# Reading a minibinder interface on a DUF2007 domain

The surface in question is a patch of β-strands with aromatic and aliphatic side chains, bordered by a glutamate-rich loop. It belongs to a DUF2007 domain-containing protein from Acidimicrobiales, and a helical, 92-residue minibinder covers it. All structures and binding effects described here come from prediction, and none from the bench.

Target sequence: MGWFARRKAAGVEHEEHEEPVVIDLGLQKGFEVEYQVSRLHELGLEVFLLAQSENPRLGDLFPKHCRLYVPPADVPRVRAELEAVGLL

Starting binder: SLSFREKVELAMLAEAVMVVLENPEKEEAKAHLAEVAGSMESNGKPVEFREENIREALKSRDIETIARKLLPEEVKSEANIQAVVAYARAEQ

Predicted structure:
């Protein structure tokens, strides 16, 4: 019930001056990172995934270079969640 | 004036441009740029990147020239062009 985490109102002015922070996950299975991104969204953490395939012929099961773009204020929590599941 | 999402999208676009510039022989670099461009939105609606404009932009190796040719008119402001340039330089 009470675990939505919409954190927009209080930081609107500060968000306009904040630059995205990149967390480089290295080579990861894309579906594993996408699952964890979904969990981060459920926690109200607005992260954006960039996944680069090094060879498009190998399909989605081949590891991709994954980067997360994260609001600076959320970086400590995002890192903690990713470390807990072994993606950092 | 740029929202956080807009900054992320411009930063991702800049990253993809830099991948192409650093790997001009790799078709996967161009495919990555096309995929990033295809995922961009403005005001909740997809931003249409024309394939011809992408090809024309990539004939240049100058980041500012690329940004001016790459961005569709609906999002082609000086602020957006300079953001792509700044993000691309940060990738170096």
């Amino acid at each position: 019930m009470g675990w939505f985490a919409r954190r927009k109102a209080a930081g609107v002015e500060h968000e306009e001056h904040e630059e995205p922070v990149v967390i480089d996950l290295g080579l990861q299975k894309g579906f594993e990172v996408e699952y964890q991104v979904s969990r981060l969204h459920e926690l109200g953490l607005e992260v954006f995934l960039l996944a680069q395939s090094e060879n498009p012929r190998l399909g989605d099961l081949f590891p991709k270079h994954c980067r997360l773009y994260v609001p600076p204020a959320d970086v400590p929590r995002v890192r903690a969640e990713l470390e807990a599941v072994g993606l950092l | 004036s740029l929202s956080f999402r807009e900054k992320v999208e411009l930063a991702m676009l800049a990253e993809a441009v830099m991948v192409v510039l650093e790997n001009p022989e790799k078709e996967e670099a161009k495919a990555h740029l096309a995929e990033v461009a295809g995922s961009m939105e403005s005001n909740g609606k997809p931003v249409e990147f024309r394939e011809e404009n992408i090809r024309e932009a990539l004939k240049s190796r100058d980041i500012e020239t690329i940004a001016r040719k790459l961005l569709p008119e609906e999002v082609k402001s000086e602020a957006n062009i300079q953001a792509v340039v700044a993000y691309a330089r940060a990738e170096q």

The binder's first helix lies across target Pro20, Phe48, Leu50 and Tyr69. Its second reaches Leu50, Gln52 and Pro56, and its fifth meets Glu19 and Arg67. Each candidate is made from, and compared with, the parent sequence, meaning the best design so far.

## The first helix and the strand face

Q: Is p.Phe4Arg + p.Met12Phe predicted to bind the target worse?

A: Yes, far worse. In the parent, binder Phe4 nestles against target Pro20, Phe48, Val70 and Pro71, while Met12 rests on Phe48, Leu50 and Tyr69. The candidate cannot be placed with confidence. A charge in a nonpolar site or a rigid ring replacing a flexible chain could each be responsible.

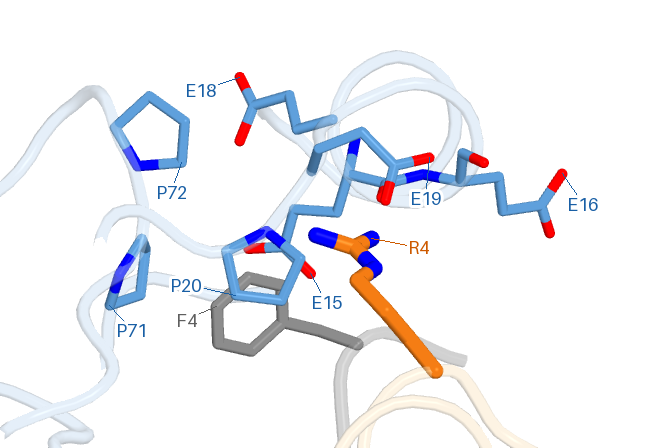
Binder p.Phe4Arg, overlaid on the parent's pose near target Pro20 and Pro71, with the old side chain gray, the new one orange and target residues blue. Only one of the repeated predictions is pictured each time, with dashes for its possible hydrogen bonds; the text goes by what most predictions agree on, which may be fewer bonds.

Q: If we introduce p.Val8Phe + p.Met12Asp, does predicted binding go down?

A: Yes, it drops steeply. Binder Val8 normally fits against target Pro20, Phe48 and Tyr69, beside Met12, and again no reliable pose emerges. Phenylalanine may crowd that space, and aspartate would be costly to bury, but we cannot separate their effects.

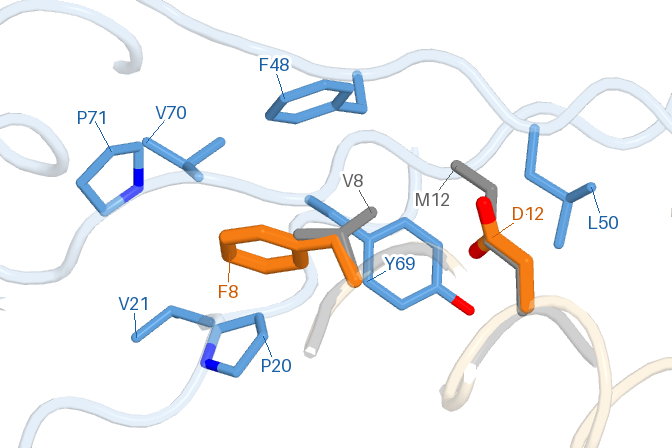
Binder p.Val8Phe + p.Met12Asp, overlaid on the parent's pose near target Pro20, Phe48, Leu50 and Tyr69.

Q: What is our best estimate: does p.Arg5Asp + p.Glu15Tyr strengthen, weaken or preserve binding?

A: It weakens it greatly, by this estimate. In the parent, binder Arg5 leans on target Phe48, and binder Glu15 touches Leu50 and forms a salt bridge with Arg67. The candidate's placement is uncertain. Aspartate lacks arginine's reach and tyrosine is bulky and uncharged, so either could be at fault.

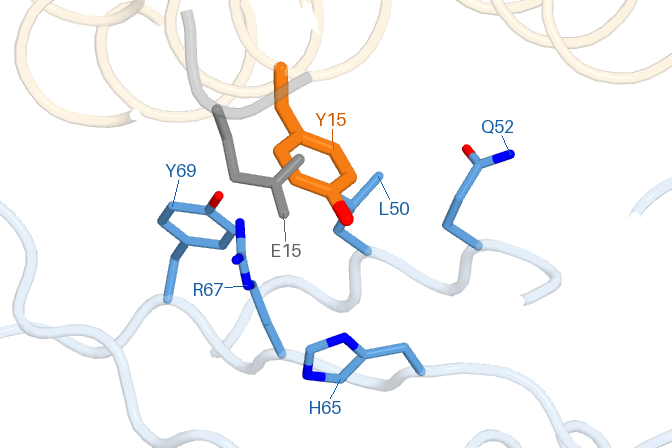
Binder p.Glu15Tyr near target Leu50, Gln52, Arg67 and Tyr69.

## The acidic loop and the binder's periphery

Q: Is p.Lys7Arg worse than the parent sequence at binding in the model?

A: Yes, it is worse. Binder Lys7, in the first helix, hydrogen-bonds to the backbone of target Glu16 and Glu18, pairs with Glu19 and rests on Pro20. Arginine keeps the Glu19 and Pro20 contacts but loses the backbone bonds. Equal charge need not mean equal geometry, though that loss may not be the cause.

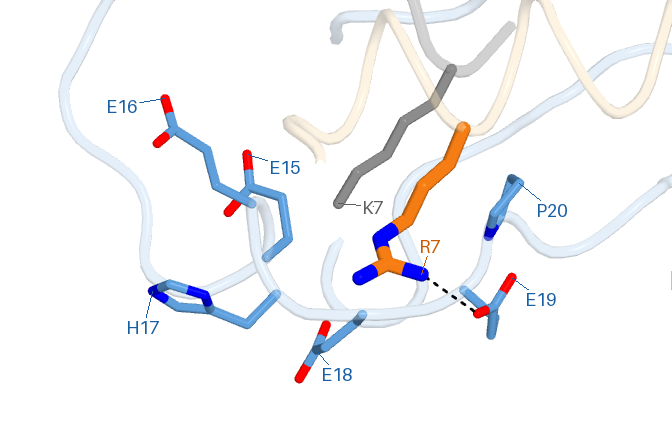
Binder p.Lys7Arg beside the target stretch from Glu15 to Pro20.

Q: Is p.Ala83Arg expected to hold onto the target as well as before?

A: Yes, and even better. Binder Ala83, in the fifth helix, has no lasting target contact, whereas arginine reaches Glu19 and forms a salt bridge. Binder Lys7 gives up its own bridge to that glutamate. A long, positive side chain here appears to suit the acidic loop, and this candidate becomes the parent sequence.

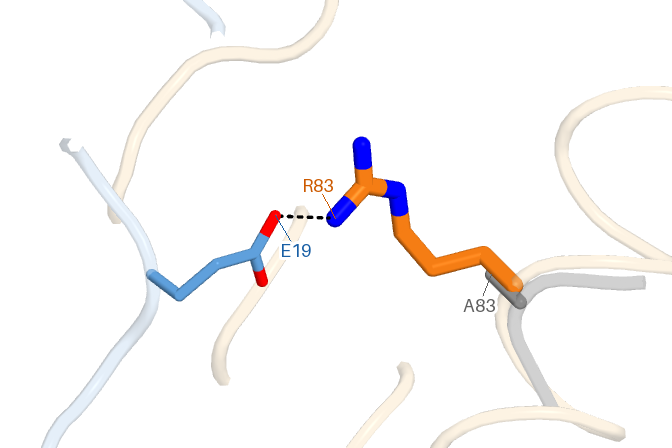
Binder p.Ala83Arg with target Glu19.

Q: Is p.Val19Thr going to bind worse in the prediction?

A: No, about equally. Binder Val19, further along the first helix, lies against target Gln52, which the similarly shaped but more polar threonine only grazes. This contact seems to matter little, and the parent keeps valine.

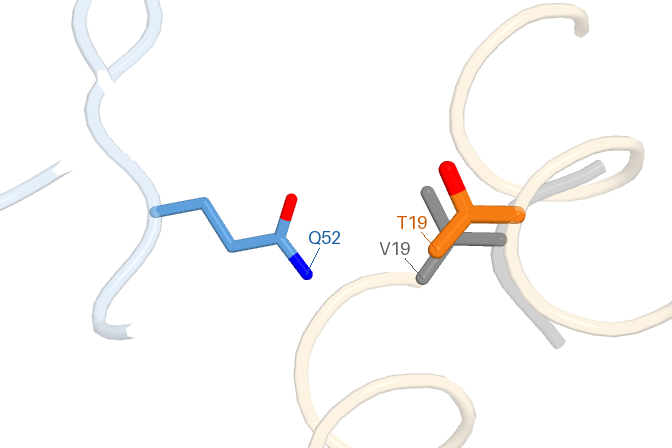
Binder p.Val19Thr with target Gln52.

Q: If we introduce p.Lys7Arg now that Arg83 is present, does computed binding go down?

A: Yes, it drops sharply. Binder Lys7 in this parent bonds to the backbone of target Glu18 and rests on Pro20. Arginine trades both for a salt bridge with Glu19, already the partner of binder Arg83. The contacts alone do not explain so large a fall.

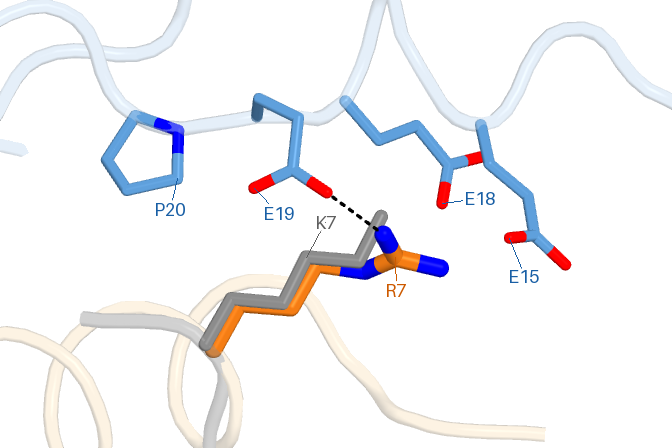
Binder p.Lys7Arg near target Glu18, Glu19 and Pro20.

Q: By our best estimate, does p.Lys69Ala strengthen, weaken or preserve binding?

A: It is estimated to weaken it. Binder position 69 lies in the fourth helix, and neither side chain makes a persistent target contact. Removing a positive charge might matter against an acidic partner, but the interface offers no direct explanation.

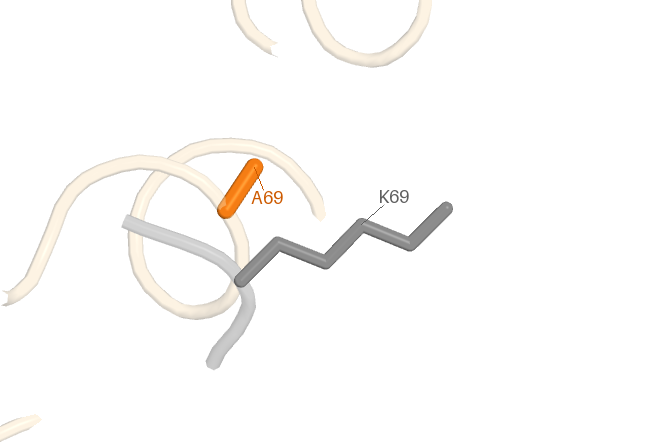
Binder p.Lys69Ala, with no target residue near enough to draw.

Q: Is p.Tyr87Ser a worse binder than the parent sequence, as modelled?

A: Yes, it is worse. Binder Tyr87 extends from the fifth helix to hydrogen-bond with target Glu19. Serine also has a hydroxyl, but is probably too short to deliver it. The bond disappears, as does the packing of binder Ala11 on target Tyr69.

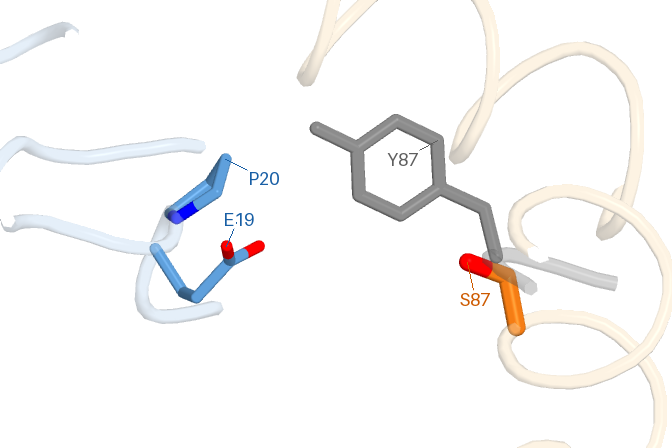
Binder p.Tyr87Ser near target Glu19 and Pro20.

## Around target Leu50 and Gln52, and back along the loop

Q: Does p.Glu15Gln + p.Glu35Met still hold the target as well in the prediction?

A: Yes, and better still. Binder Gln15 keeps the packing on target Leu50 and exchanges the Arg67 salt bridge for a hydrogen bond to Gln52. In the second helix, binder Glu35 only brushes Ala51, and methionine brushes Leu50 too. Both substitutions remove a negative charge, and this comparison cannot divide the credit. Both enter the parent sequence.

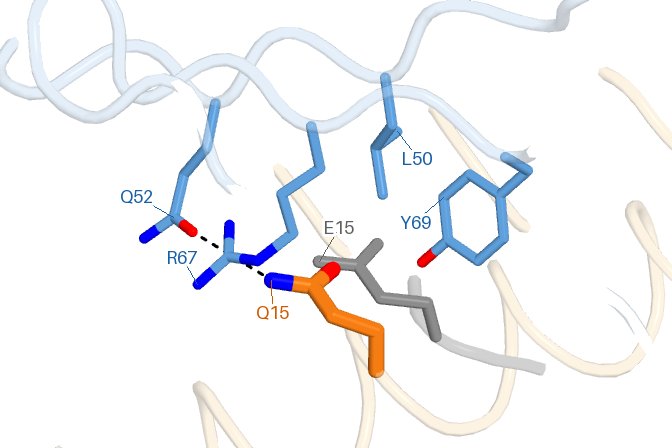
Binder p.Glu15Gln among target Leu50, Gln52, Arg67 and Tyr69.

Q: Is p.Gln15Ala + p.Met35Glu predicted to bind worse?

A: Yes, worse. Binder Ala15 loses the bond to target Gln52 and only skims Leu50, Arg67 and Tyr69, while Glu35 makes no consistent contact. Binder Met12 gains packing on target Leu49, apparently too little to compensate.

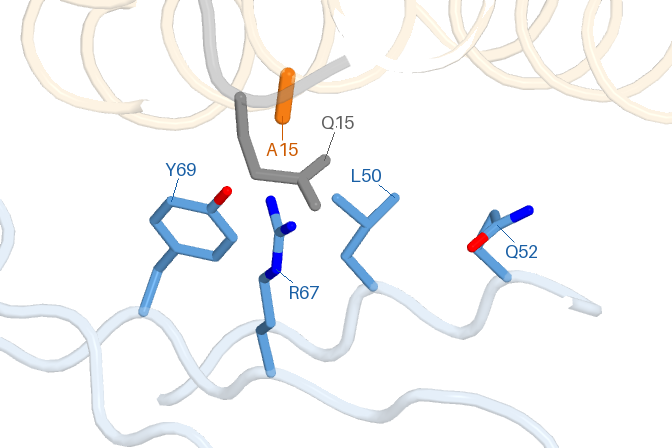
Binder p.Gln15Ala near target Leu50, Gln52, Arg67 and Tyr69.

Q: With p.Lys7Arg + p.Lys69Ala, does modelled binding go down?

A: No, it holds steady. Binder Arg7 retains the contacts with target Pro20 and the Glu18 backbone, and adds a bond to the backbone of target Glu15. Binder position 69 stays out of contact. Each substitution was unfavorable alone in earlier parents, so context may matter. Neither is kept.

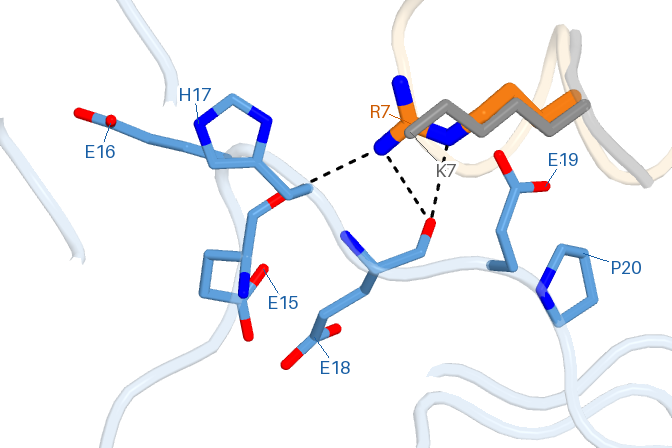
Binder p.Lys7Arg alongside target residues Glu15 to Pro20.

Q: What is our estimate for p.Lys7Arg alone in this parent: stronger, weaker or preserved binding?

A: Preserved, by this estimate. Binder Arg7 loses the backbone bond but packs on target Glu18 and Pro20 and forms salt bridges with Glu18 and Glu19. The pose shifts, bringing binder Glu9 and Met40 against target Trp3, and binder Leu10 against target Phe4. The new contacts bring no net gain, and lysine stays.

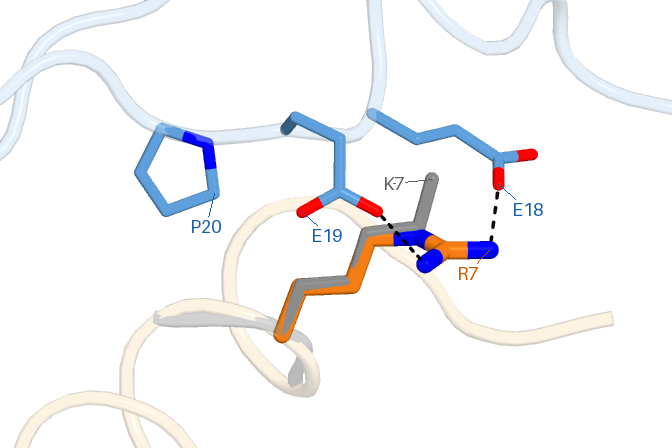
Binder p.Lys7Arg near target Glu18, Glu19 and Pro20, with the old binder overlaid on the new pose.

Q: Is p.Met35Glu worse than the parent sequence in computed binding?

A: No, it is equivalent. Binder Met35's glancing contacts with target Leu50 and Ala51 vanish at no evident cost. Since this undoes half of the earlier successful pair, it points to Gln15 as the source of that gain. Methionine remains in the parent.

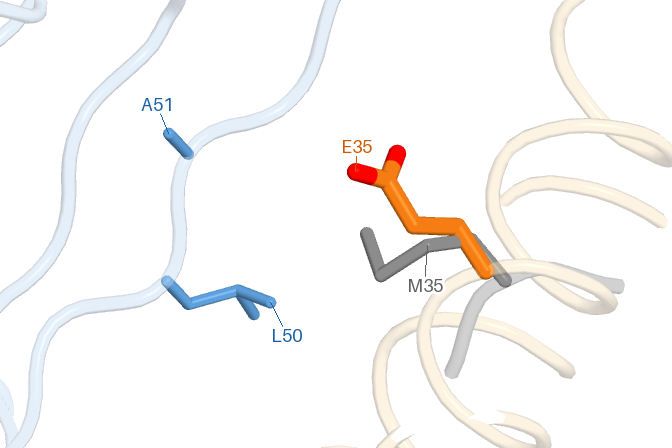
Binder p.Met35Glu near target Leu50 and Ala51.

Q: Is p.Gln15Ala expected to hold on as well as the parent?

A: No, it holds on less well. Binder Ala15 again gives up the Gln52 hydrogen bond and close Leu50 packing for faint contact with target Leu50, Arg67 and Tyr69. Alanine is uncharged too, so neutrality is not enough: glutamine's length and amide probably count.

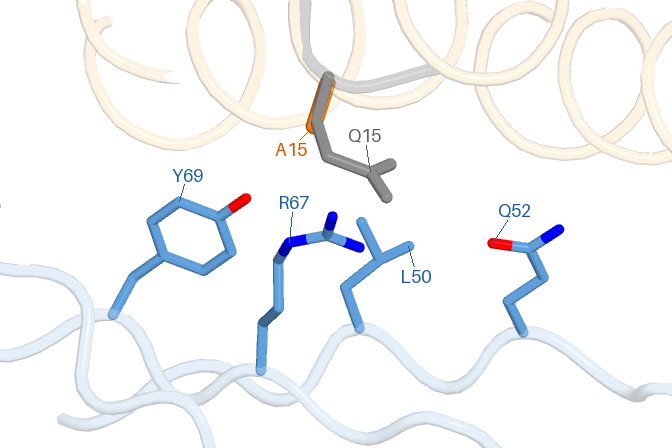
Binder p.Gln15Ala facing target Leu50, Gln52, Arg67 and Tyr69.

Q: Is p.Lys7Arg + p.Glu22Gln going to bind worse, according to the model?

A: No, about equally. Binder Arg7 replaces the Pro20 packing and Glu18 backbone bond with salt bridges to target Glu18 and Glu19. Binder position 22, in the first helix, has no regular contact either way, and binder Phe4 newly touches target Glu46. Arginine's contacts vary among candidates without neatly tracking the outcomes, and the parent stands.

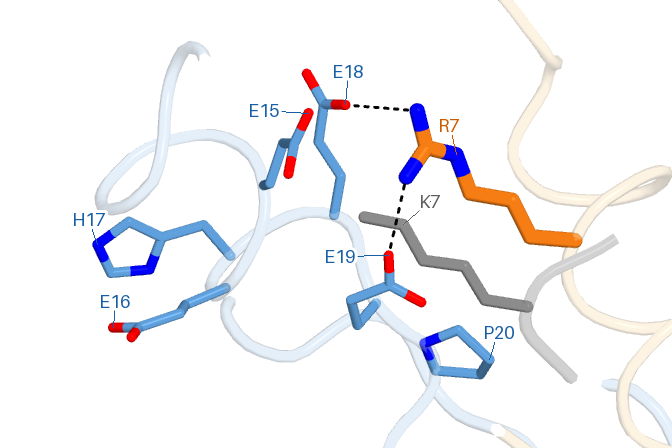
Binder p.Lys7Arg next to the target segment from Glu15 to Pro20.

## Against target Pro20 and Tyr69

Q: If we introduce p.Ala11Met, does predicted binding go down?

A: Yes, it drops. Binder Ala11, in the first helix, sits against target Tyr69, and methionine reaches Pro20 as well. The pose shifts: binder Glu9 and Met40 meet target Phe4, while binder Gln15 loses its packing on Leu50 and Val19 its packing on Gln52. The larger side chain seems to lever the helix out of position.

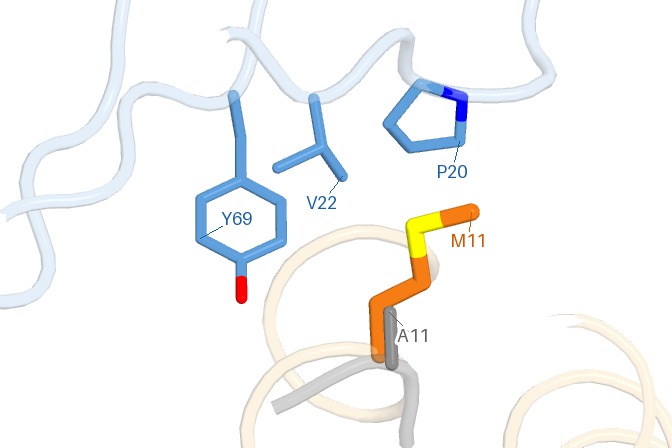
Binder p.Ala11Met near target Pro20, Val22 and Tyr69.

Q: Should we estimate that p.Ala11Pro strengthens, weakens or preserves binding?

A: It weakens it severely, by this estimate. The binder adopts a different pose, with Pro11 against target Trp3 instead of Tyr69. Proline cannot donate a backbone hydrogen bond and may distort the helix that carries most of the interface.

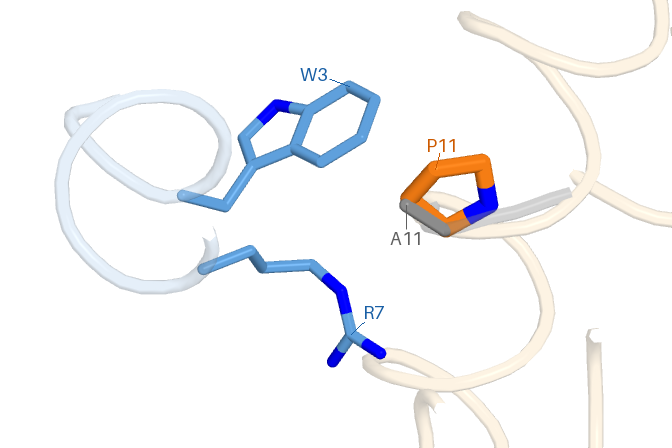
Binder p.Ala11Pro near target Trp3 and Arg7, with the old binder overlaid on the new pose.

Q: Is p.Phe4Tyr predicted to be worse than the parent sequence at binding?

A: Yes, it is worse. Binder Tyr4 keeps the packing on target Pro20, Phe48, Val70 and Pro71, and adds hydrogen bonds to the backbone of Tyr69 and Val70. The contacts do not account for the decline, although burying a hydroxyl may cost more than its bonds repay.

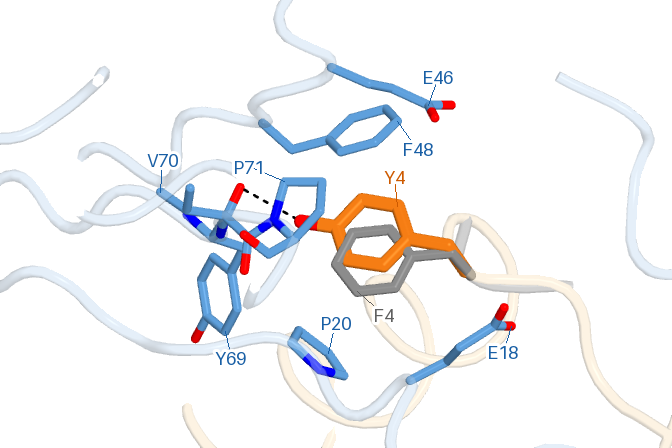
Binder p.Phe4Tyr among target Pro20, Phe48, Tyr69, Val70 and Pro71, with the old binder overlaid on the new pose.

## The interface as a whole

The best design carries p.Glu15Gln + p.Glu35Met + p.Ala83Arg. It is predicted to bind far better than the starting binder, with a confidently modelled interface.

Final binder: SLSFREKVELAMLAQAVMVVLENPEKEEAKAHLAMVAGSMESNGKPVEFREENIREALKSRDIETIARKLLPEEVKSEANIQRVVAYARAEQ

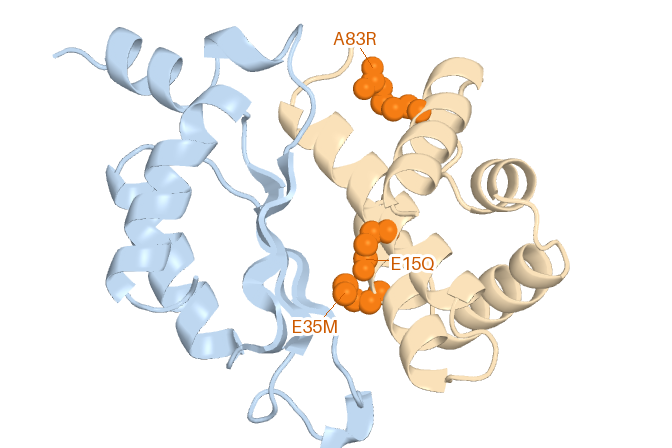
The final complex, with the target pale blue, the binder pale orange and side chains that differ from the start as orange spheres.

The predictions favor an intact first helix presenting nonpolar side chains to target Pro20, Phe48, Leu50 and Tyr69: phenylalanine at binder position 4, valine at 8, a small alanine at 11 and methionine at 12, with Arg5 resting on Phe48. The evidence for positions 5, 8 and 12 comes only from paired substitutions.

Around that core, they favor polar side chains with enough reach: binder Gln15 for target Gln52, Arg83 and Tyr87 for Glu19, and Lys7 for the loop backbone, where arginine never does better. Binder Glu28 and His32 complete the contact around target Leu50, Gln52, Glu54 and Pro56, but are untested. Positions 19 and 35 tolerate the changes tried, and Lys69 seems worth keeping despite its distance.

The predictions disfavor added bulk or proline at binder position 11, a hydroxyl on the ring at 4, short side chains at 15 and 87 and, more tentatively, new charges or larger rings in the nonpolar core.